The BrnT family toxin, from bacteria, presents a binder with a mixed chemical problem. Its strands expose aliphatic, aromatic and methionine side chains, while the surrounding helices and loops carry acids, bases and amides. A partner must cover the nonpolar surface and also compensate any polar group from which it strips water. Here the partner is a nanobody, whose framework supports the loops CDR1, CDR2 and CDR3.

The target sequence is: MNIHEFIWNDDIIYHIARHNVDPEEVEEVCFGKPIIVKNKQASKGLNLTYYALGKTESGRYLFVMFIYFKNSRAMVVTARDMDENERKYYRRQSNND

The starting nanobody is: QWQLVESGGGLVQAGGSLRLSCTASGFTGRIDYTGWYRQTAGNEREWVAFISYRGSATYADSVKGRFTISRDNAKNTVYLQMNSLKPEDTAVYYCAAITLGKNPSFHWGQGTPVTVSS

A model of the two together, with the target as the first chain:
């Protein structure tokens, strides 16, 4: 999966700001070395979402859920700090890189 | 249980227009993102357009300039105005809605068929 562009609008930016996340932090994670997982629990309709786990340049651990479109575009659905289990998973997988 | 109900599909000549509607029936909350996908036989659903609660619209390249998405938040209804239709626009059109609440929830309509004849 190669994401070349995120679709940003004020509503997406406003929503993630509720978690004190800005678009630059999302892009740092997603264009860095994220662990990307297809959401297996999206059972109502098409299973279109993915999530990325990664660190910002400042060392913040983020969870980013997004929809991936054709033509290498993605739209953020939500972004927040990782929970404890997500951080444990991320650290384990990152050490195997 | 709430449902997405599409209408407005049908048969139209190339160059013509159709207006699709999708209403969230039985839902009283906020639909944060809504839009349209389309599907032809043997293929995956293709994204067409999304519109945010505040009205920010985004389109797939193949429909930009010909299709317009809009919403009426008071009626929980989204519209897709399809102008300058081409045979390539023939598909089943599905409404999609995303609510962000505590966890995102994704919902699909049953689909409305659109046929564009040459």
């Amino acid at each position: 999966m190669n994401i070349h562009e995120f679709i940003w609008n004020d509503d997406i930016i406003y929503h993630i700001a509720r978690h004190n996340v800005d678009p630059e932090e999302v892009e740092e994670v997603c264009f860095g070395k994220p662990i990307i997982v297809k959401n297996k629990q999206a059972s109502k309709g098409l299973n279109l979402t993915y999530y990325a786990l990664g660190k910002t340049e400042s060392g913040r651990y983020l969870f980013v859920m997004f929809i991936y479109f054709k033509n290498s575009r993605a739209m953020v659905v939500t972004a927040r700090d990782m929970d404890e289990n997500e951080r444990k998973y991320y650290r384990r997988q990152s050490n195997n890189d | 249980q709430w449902q997405l109900v599409e209408s407005g599909g049908g048969l139209v000549q190339a160059g013509g227009s159709l207006r699709l509607s999708c209403t969230a029936s039985g839902f009283t909350g906020r639909i944060d993102y809504t839009g349209w996908y389309r599907q032809t036989a043997g293929n995956e659903r293709e994204w067409v357009a999304f519109i945010s609660y505040r009205g920010s619209a985004t389109y797939a390249d193949s429909v930009k300039g010909r299709f317009t998405i809009s919403r009426d938040n008071a009626k929980n209804t989204v519209y897709l105005q399809m102008n300058s239709l081409k045979p390539e626009d023939t598909a089943v059109y599905y409404c999609a809605a995303i609510t962000l609440g505590k966890n995102p929830s994704f919902h699909w309509g049953q689909g409305t068929p659109v046929t564009v004849s040459s």

Numbering is sequential along each chain and follows no antibody convention. Every structure and binding outcome described here is a computational prediction, and none has been measured.

In the starting model, binder Phe50 lies against target Ile67, Phe69 and Met75, and its CDR2 neighbors Ser52 and Arg54 engage target Asp11. In CDR3, Pro104 covers target Met65 and Val77, and Phe106 meets target Thr49, Ile67 and Val77. Framework residues rest on target Leu46 and Leu48. This design is the first running best, and each round edits whichever design holds that place.

Round 1 tries K102H+N103Y, and computed binding is essentially unchanged. Neither original side chain has a steady partner, whereas His102 hydrogen-bonds to target Arg80 and Asp83, and Tyr103 lies against target Phe63 while bonding to Glu86. Elsewhere, CDR2 loses contacts with target Asn9 and Arg73, which may offset these gains. The edits are not kept.

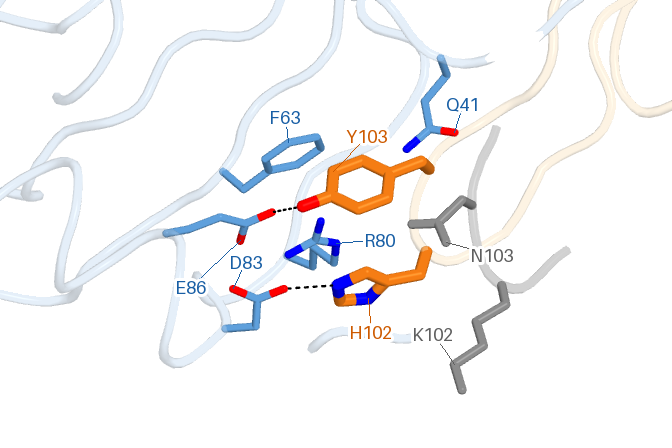
K102H+N103Y near target Phe63, Arg80, Asp83 and Glu86, with the old binder laid onto the new pose, old side chains gray, new ones orange and target residues blue. Here and below, any dashes link polar atoms that lie close in one sampled model; the text goes by what most predictions agree on, which may be fewer bonds.

In round 2, F50L+S52D scores far below the running best. No reliable pose emerges, so any explanation is an inference from the old contacts. Leucine offers less surface than phenylalanine to target Ile67, Phe69 and Met75, and aspartate puts a negative charge where serine was hydrogen-bonded to the acidic target Asp11.

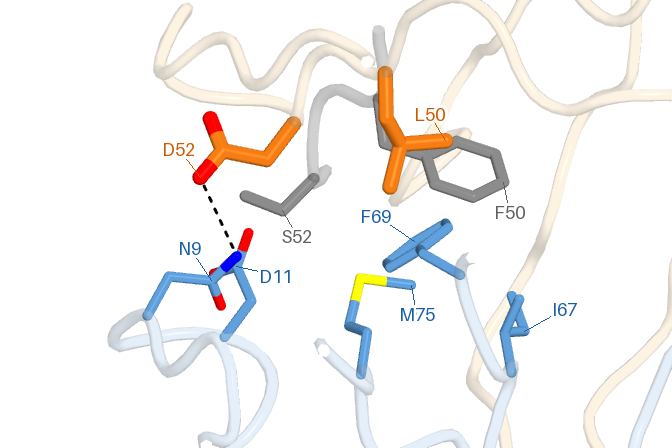
F50L+S52D with target Asn9, Asp11, Ile67, Phe69 and Met75.

F50R+Y53F+S56D, in round 3, is computed to be strongly unfavorable. Again the binder cannot be placed with confidence. Arg50 would bring a charge onto the nonpolar strands, and Asp56 would replace a serine touching target Asn9 with an acid near target Asp10 and Asp11. Binder Tyr53 has little contact to lose.

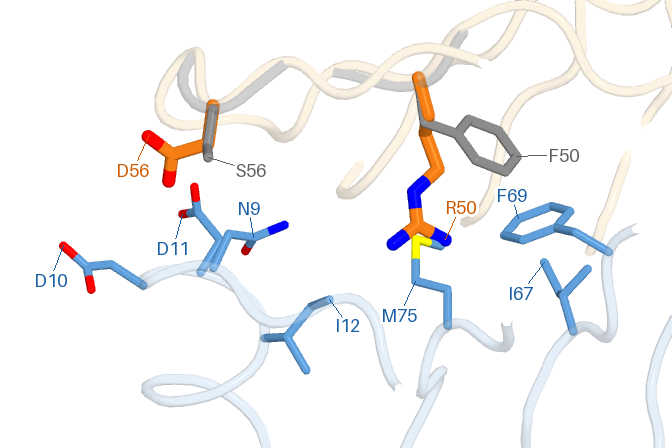
F50R+S56D laid onto the earlier design's pose, with target Asn9, Asp10, Asp11, Ile67 and Met75.

With I31P+F106E in round 4, computed binding goes down. Binder position 31 has no steady contact before or after. In a shifted pose, Glu106 hydrogen-bonds to target Gln41, Ser43, Leu48 and Thr49, but lacks the phenyl ring's contact with target Ile67 and Val77. The new bonds may not repay the cost of dehydrating a carboxylate.

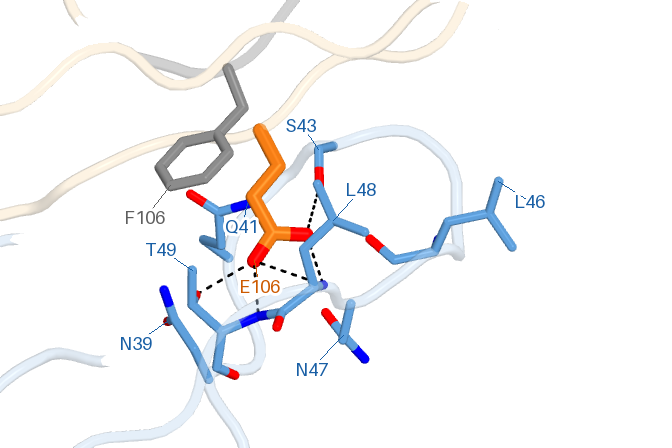
F106E among target Gln41, Ser43, Leu48 and Thr49.

Round 5 introduces F50R+R54H+Y59D+L100I, which ranks much lower and yields no dependable pose. The edits remove the ring at binder position 50 and the arginine paired with target Asp11, and alter residues that touch target Arg73 and His15. Arg50, shared with round 3, is a plausible cause but is not isolated.

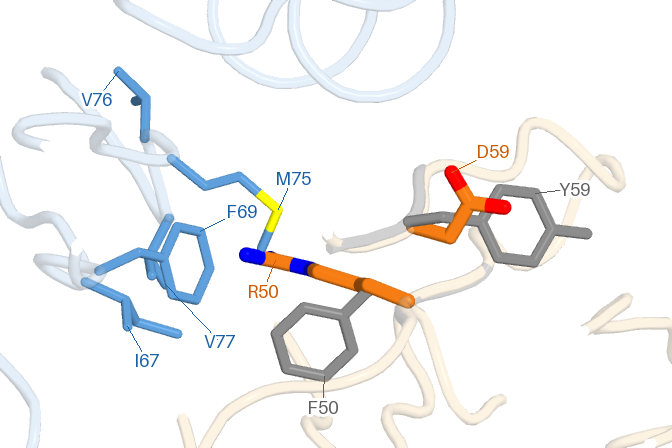
F50R+Y59D superimposed on the earlier design's pose, beside target Ile67, Phe69, Met75 and Val77.

G29S+T34M+R54G+F106M scores about level with the running best in round 6 and is set aside. The CDR1 edits make no steady contact. Gly54 gives up the salt bridge to target Asp11, Met106 only grazes target Ser43 and Leu48, and binder Leu100 now reaches target Val77. Neither the original Arg54 nor Phe106 appears indispensable.

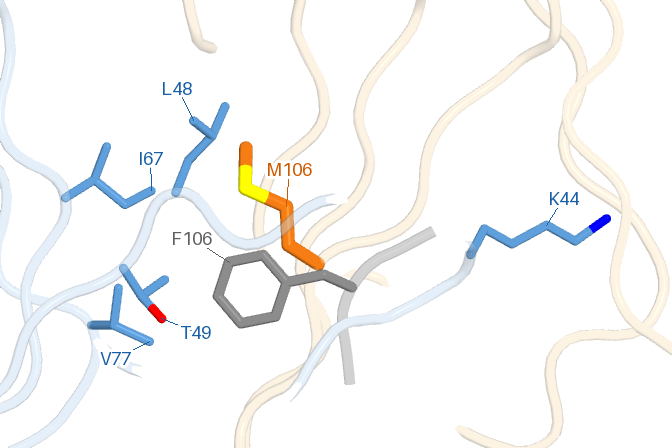
F106M with target Leu48, Thr49, Ile67 and Val77.

In round 7, R54G+F106L is expected to reduce affinity. Gly54 keeps a backbone hydrogen bond to target Asp11, while Leu106 meets the target loop at Lys44 and Gly45 instead of the strands. Branched leucine may fit less well than flexible methionine, although round 6 also differs by its CDR1 edits.

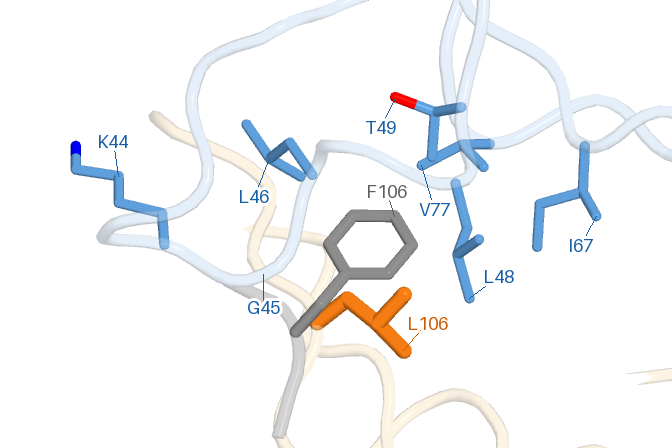
F106L beside target Lys44, Gly45, Thr49, Ile67 and Val77.

Round 8, L100N+P104L, ranks lower than the running best, which is still the starting design. Asn100 loses the leucine's contact with target His15. Leu104 still covers target Met65 and Val77 and adds Thr78, so the cost may lie at binder position 100 or in losing proline's restraint on the loop.

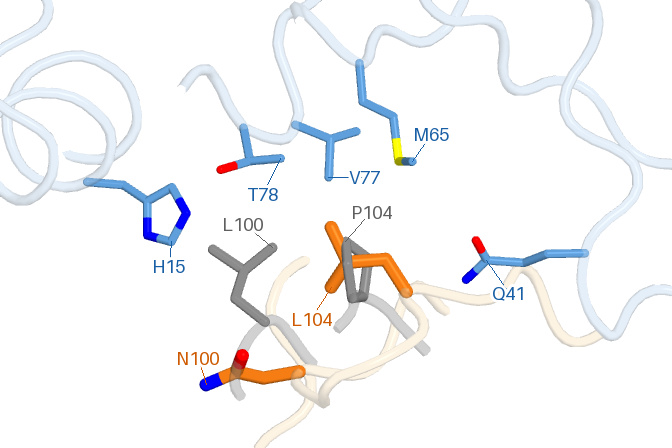
L100N+P104L with target His15, Met65, Val77 and Thr78.

Round 9 combines S52A+K102H+N103Y+F106M, and computed binding goes up. His102 and Tyr103 repeat their contacts from round 1, and Met106 settles against target Leu48. Ala52 still touches target Asp11 but has no hydroxyl to offer it. Binder Ser56 now hydrogen-bonds to that acid through both backbone and side chain, while the Arg54 salt bridge disappears. Since K102H+N103Y alone is neutral, adding S52A+F106M makes the difference, though the pairs may depend on each other. All four edits pass into the new running best.

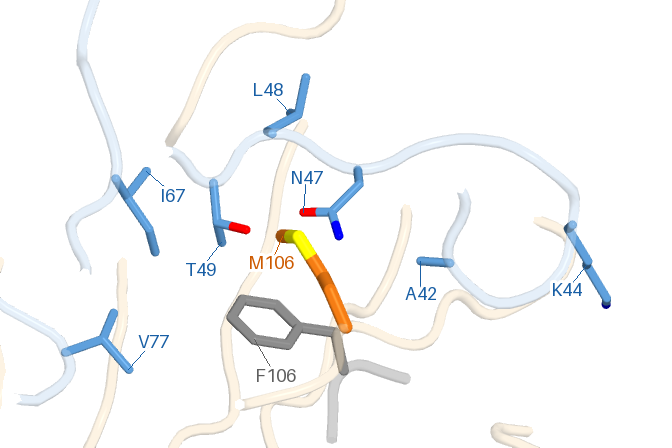
F106M among target Ala42, Lys44, Leu48, Thr49 and Ile67.

A52Y+G55Y+P104I is computed to be unfavorable in round 10. The tyrosines add bulk near target Asp11 without gaining contacts. Ile104 keeps target Met65 but loses Val77 and Thr78, and binder His102 no longer hydrogen-bonds to target Arg80. This fits the idea that proline holds CDR3 in a shape that serves its neighbors.

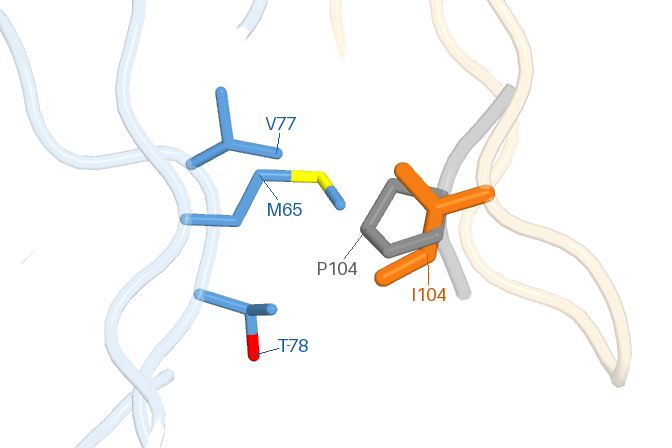
P104I against target Met65, Val77 and Thr78.

In round 11, Y33I+A52S+M106K sends computed binding sharply down, leaving no trustworthy pose. Ser52 merely restores the starting residue. Ile33 replaces a ring that touches target Ile12 and Val77, and Lys106 puts a charge where methionine meets target Leu48. That charge is a reasonable suspect, but its effect cannot be separated from the others.

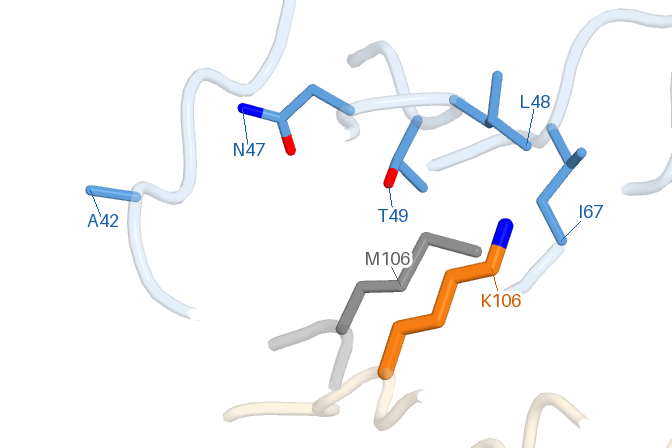
M106K with target Ala42, Leu48, Thr49 and Ile67.

Round 12 tests F50E+S56T, which scores far below the running best. The complex is too uncertain to read, but glutamate would be poorly solvated against target Ile67 and Met75, where the phenyl ring sat. Threonine's extra methyl group could also disturb the hydrogen bonds from binder position 56 to target Asp11.

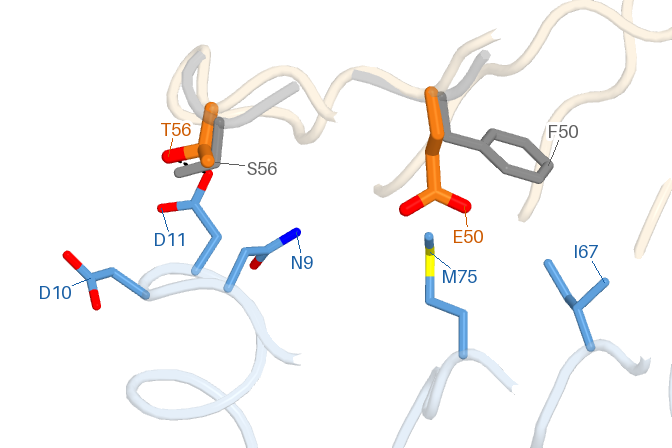
F50E+S56T near target Asn9, Asp11, Ile67 and Met75.

F50L+H102R+Y103K, in round 13, is expected to reduce affinity. The pose shifts, and Leu50 reaches target Met75 but not Ile67. Arg102 loses the histidine's hold on target Arg80 and Asp83, while Lys103 lies near the like charge of target Lys44, without the tyrosine's contacts to Phe63 and Glu86. Nearby acids evidently do not guarantee a basic side chain a partner.

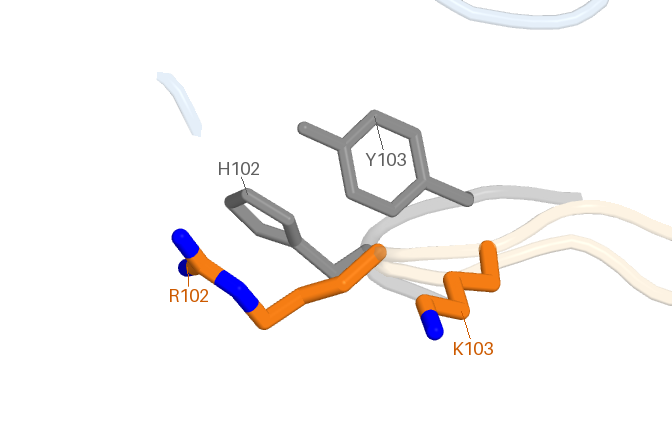
H102R+Y103K with the old binder laid onto the new pose and no target residue near enough to draw.

Round 14 brings G55W+S56K+I98L+Y103K, and the design ranks much lower. In an altered pose, neither Trp55 nor Lys56 finds a steady partner, so the serine's bonds to target Asp11 are gone. Leu98 keeps target Val77 but loses Ile67, and Lys103 again forfeits target Phe63 and Glu86. Simultaneous losses in CDR2 and CDR3 probably explain the size of the drop.

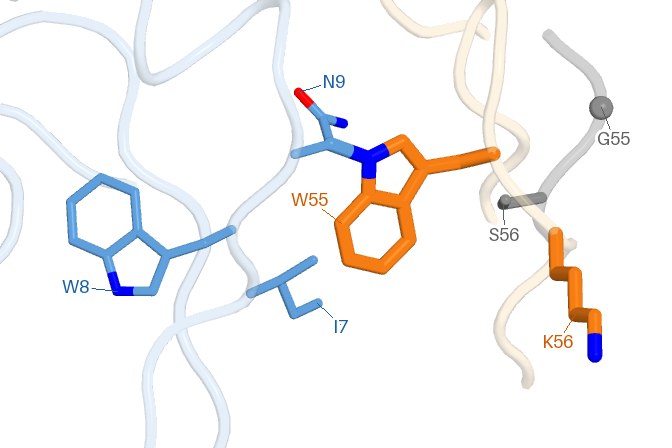
G55W+S56K near target Ile7, Trp8 and Asn9, with the old binder laid onto the new pose.

In round 15, Y33L+S105T scores above the running best and replaces it. Leu33 touches target Ile12 and Val77 just as tyrosine did, and Thr105 reaches target Gln41 where serine had no steady contact. The backbones of binder Gly55 and Ser56 gain hydrogen bonds to target Asp11 and Asn9, respectively, and binder Tyr103 adds target Tyr51. A smaller residue at position 33 may let CDR2 seat more closely, but neither edit is tested alone.

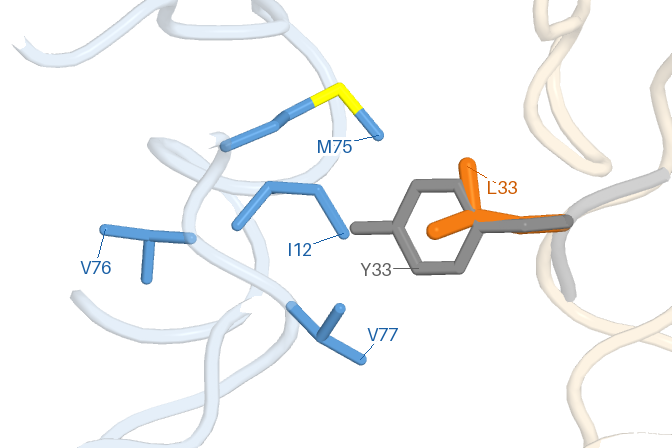
Y33L with target Ile12, Met75 and Val77.

S56T+I98L is computed to be unfavorable in round 16. Thr56 touches target Asn9 but loses the serine's hydrogen bonds to Asn9 and Asp11, and neighboring binder Gly55 also lets go of that acid. Leu98, as in round 14, fails to reach target Ile67. Both edits are chemically conservative, which suggests that the placement of a branch matters at one or both sites.

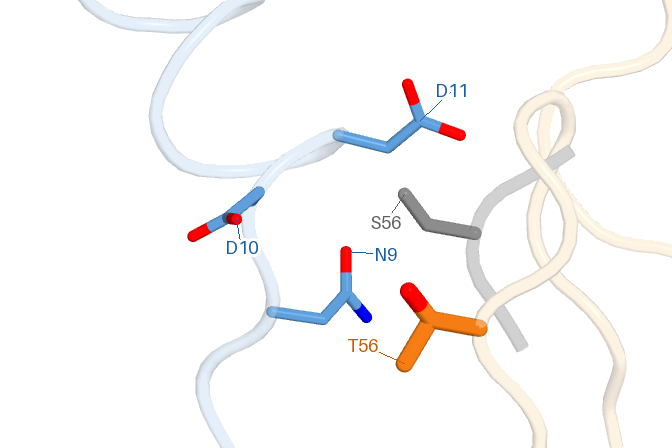
S56T beside target Asn9, Asp10 and Asp11.

Round 17 makes G29S+R54G+T58N, which is expected to enhance affinity and becomes the running best. Asn58 preserves the threonine's hydrogen bond to target Asn9, bonds to the backbone of target Trp8, and lies against Ile7 and Met75. An amide, able both to donate and to accept, suits such exposed backbone. Gly54 sacrifices packing against target Asp11 and Tyr14 but removes a positive charge near target Arg18, while Ser29 has no steady contact. Both the amide and the relief of repulsion may contribute.

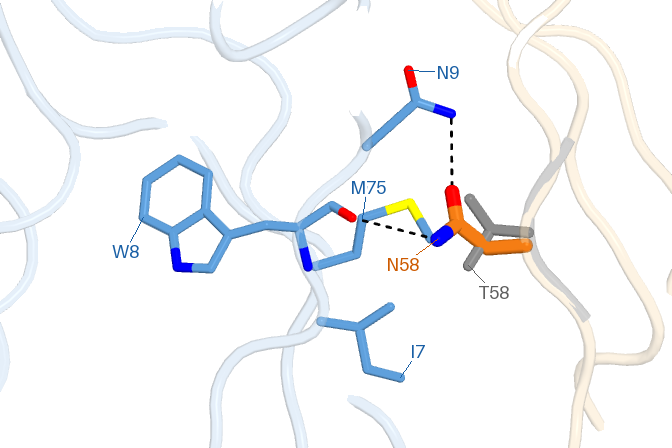
T58N with target Ile7, Trp8, Asn9 and Met75.

With N58V+H102K+Y103N in round 18, computed binding goes down steeply. Val58 still touches target Ile7 and Asn9, but its side chain cannot form hydrogen bonds. Lys102 and Asn103 make no steady contact, abandoning the target patch around Phe63, Arg80, Asp83 and Glu86. Polar anchors thus vanish in both loops, a likely reason for the large loss.

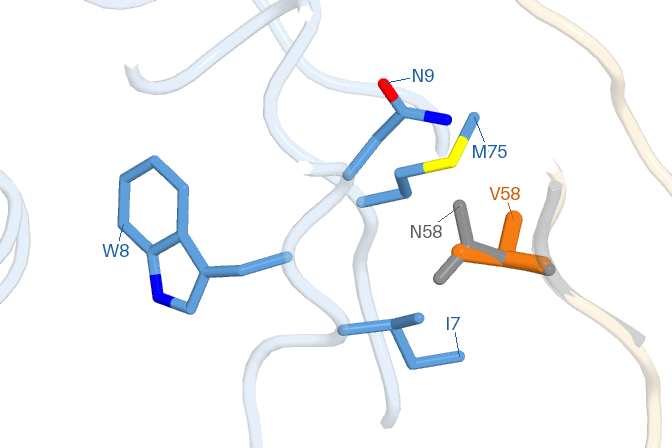
N58V against target Ile7, Trp8, Asn9 and Met75.

In round 19, L33M+H102W+P104W ranks far lower than the running best. Met33 only brushes target Val77. Trp102 keeps a backbone bond to target Arg80 but lacks the histidine's side-chain bonds to Arg80 and Asp83. Trp104 spreads over target Asn39, Leu46, Phe63 and Met65 while leaving Val77. The pose shifts, suggesting that the large rings displace the binder from its earlier fit.

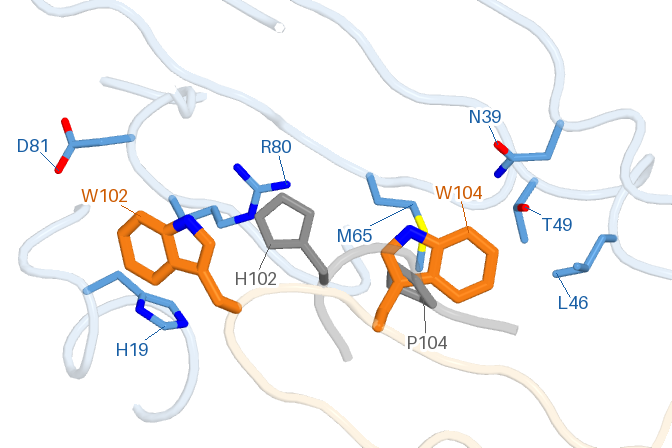
H102W+P104W among target His19, Asn39, Leu46, Met65, Arg80 and Asp81.

The best design overall is that of round 17, carrying G29S+Y33L+S52A+R54G+T58N+K102H+N103Y+S105T+F106M. It scores far above the start, and its interface is predicted with confidence.

Its sequence is: QWQLVESGGGLVQAGGSLRLSCTASGFTSRIDLTGWYRQTAGNEREWVAFIAYGGSANYADSVKGRFTISRDNAKNTVYLQMNSLKPEDTAVYYCAAITLGHYPTMHWGQGTPVTVSS

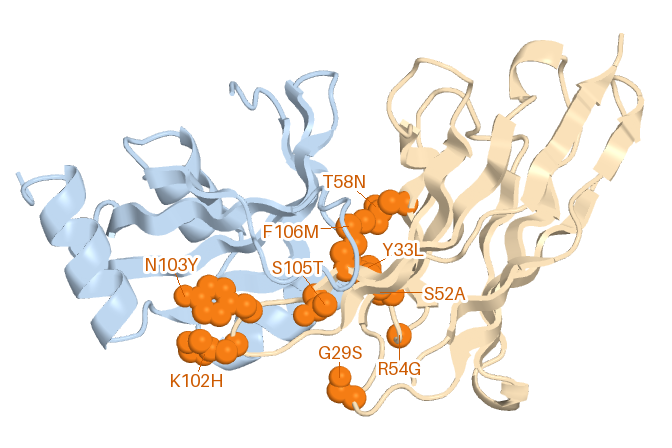
The whole final complex, with the target pale blue, the binder pale orange and side chains that differ from the start as orange spheres.

For this target, the predictions favor a nonpolar center bordered by neutral hydrogen-bonding groups. The center uses the aromatic binder Phe50 over target Ile67 and Met75, with compact Leu33, Ile98 and Pro104 around target Val77. Binder Trp47 extends the cover to target Ile7 and Phe69, while Met106 and Trp108 meet target Leu48. On one border, the favored CDR2 has small residues at 52 and 54 to 56, notably Ser56 for target Asn9 and Asp11, followed by the amide of Asn58 for the backbone of target Trp8. On the other, the polar rings of binder His102 and Tyr103 engage target Arg80, Asp83, Phe63 and Glu86.

The predictions disfavor designs that replace binder Phe50 or Pro104, put a charge at 50, 56 or 106, crowd 55 and 56, or exchange the rings at 102 and 103 for long basic chains once those rings are part of the interface. Because the edits always come in groups, these preferences are best supported where several different combinations agree.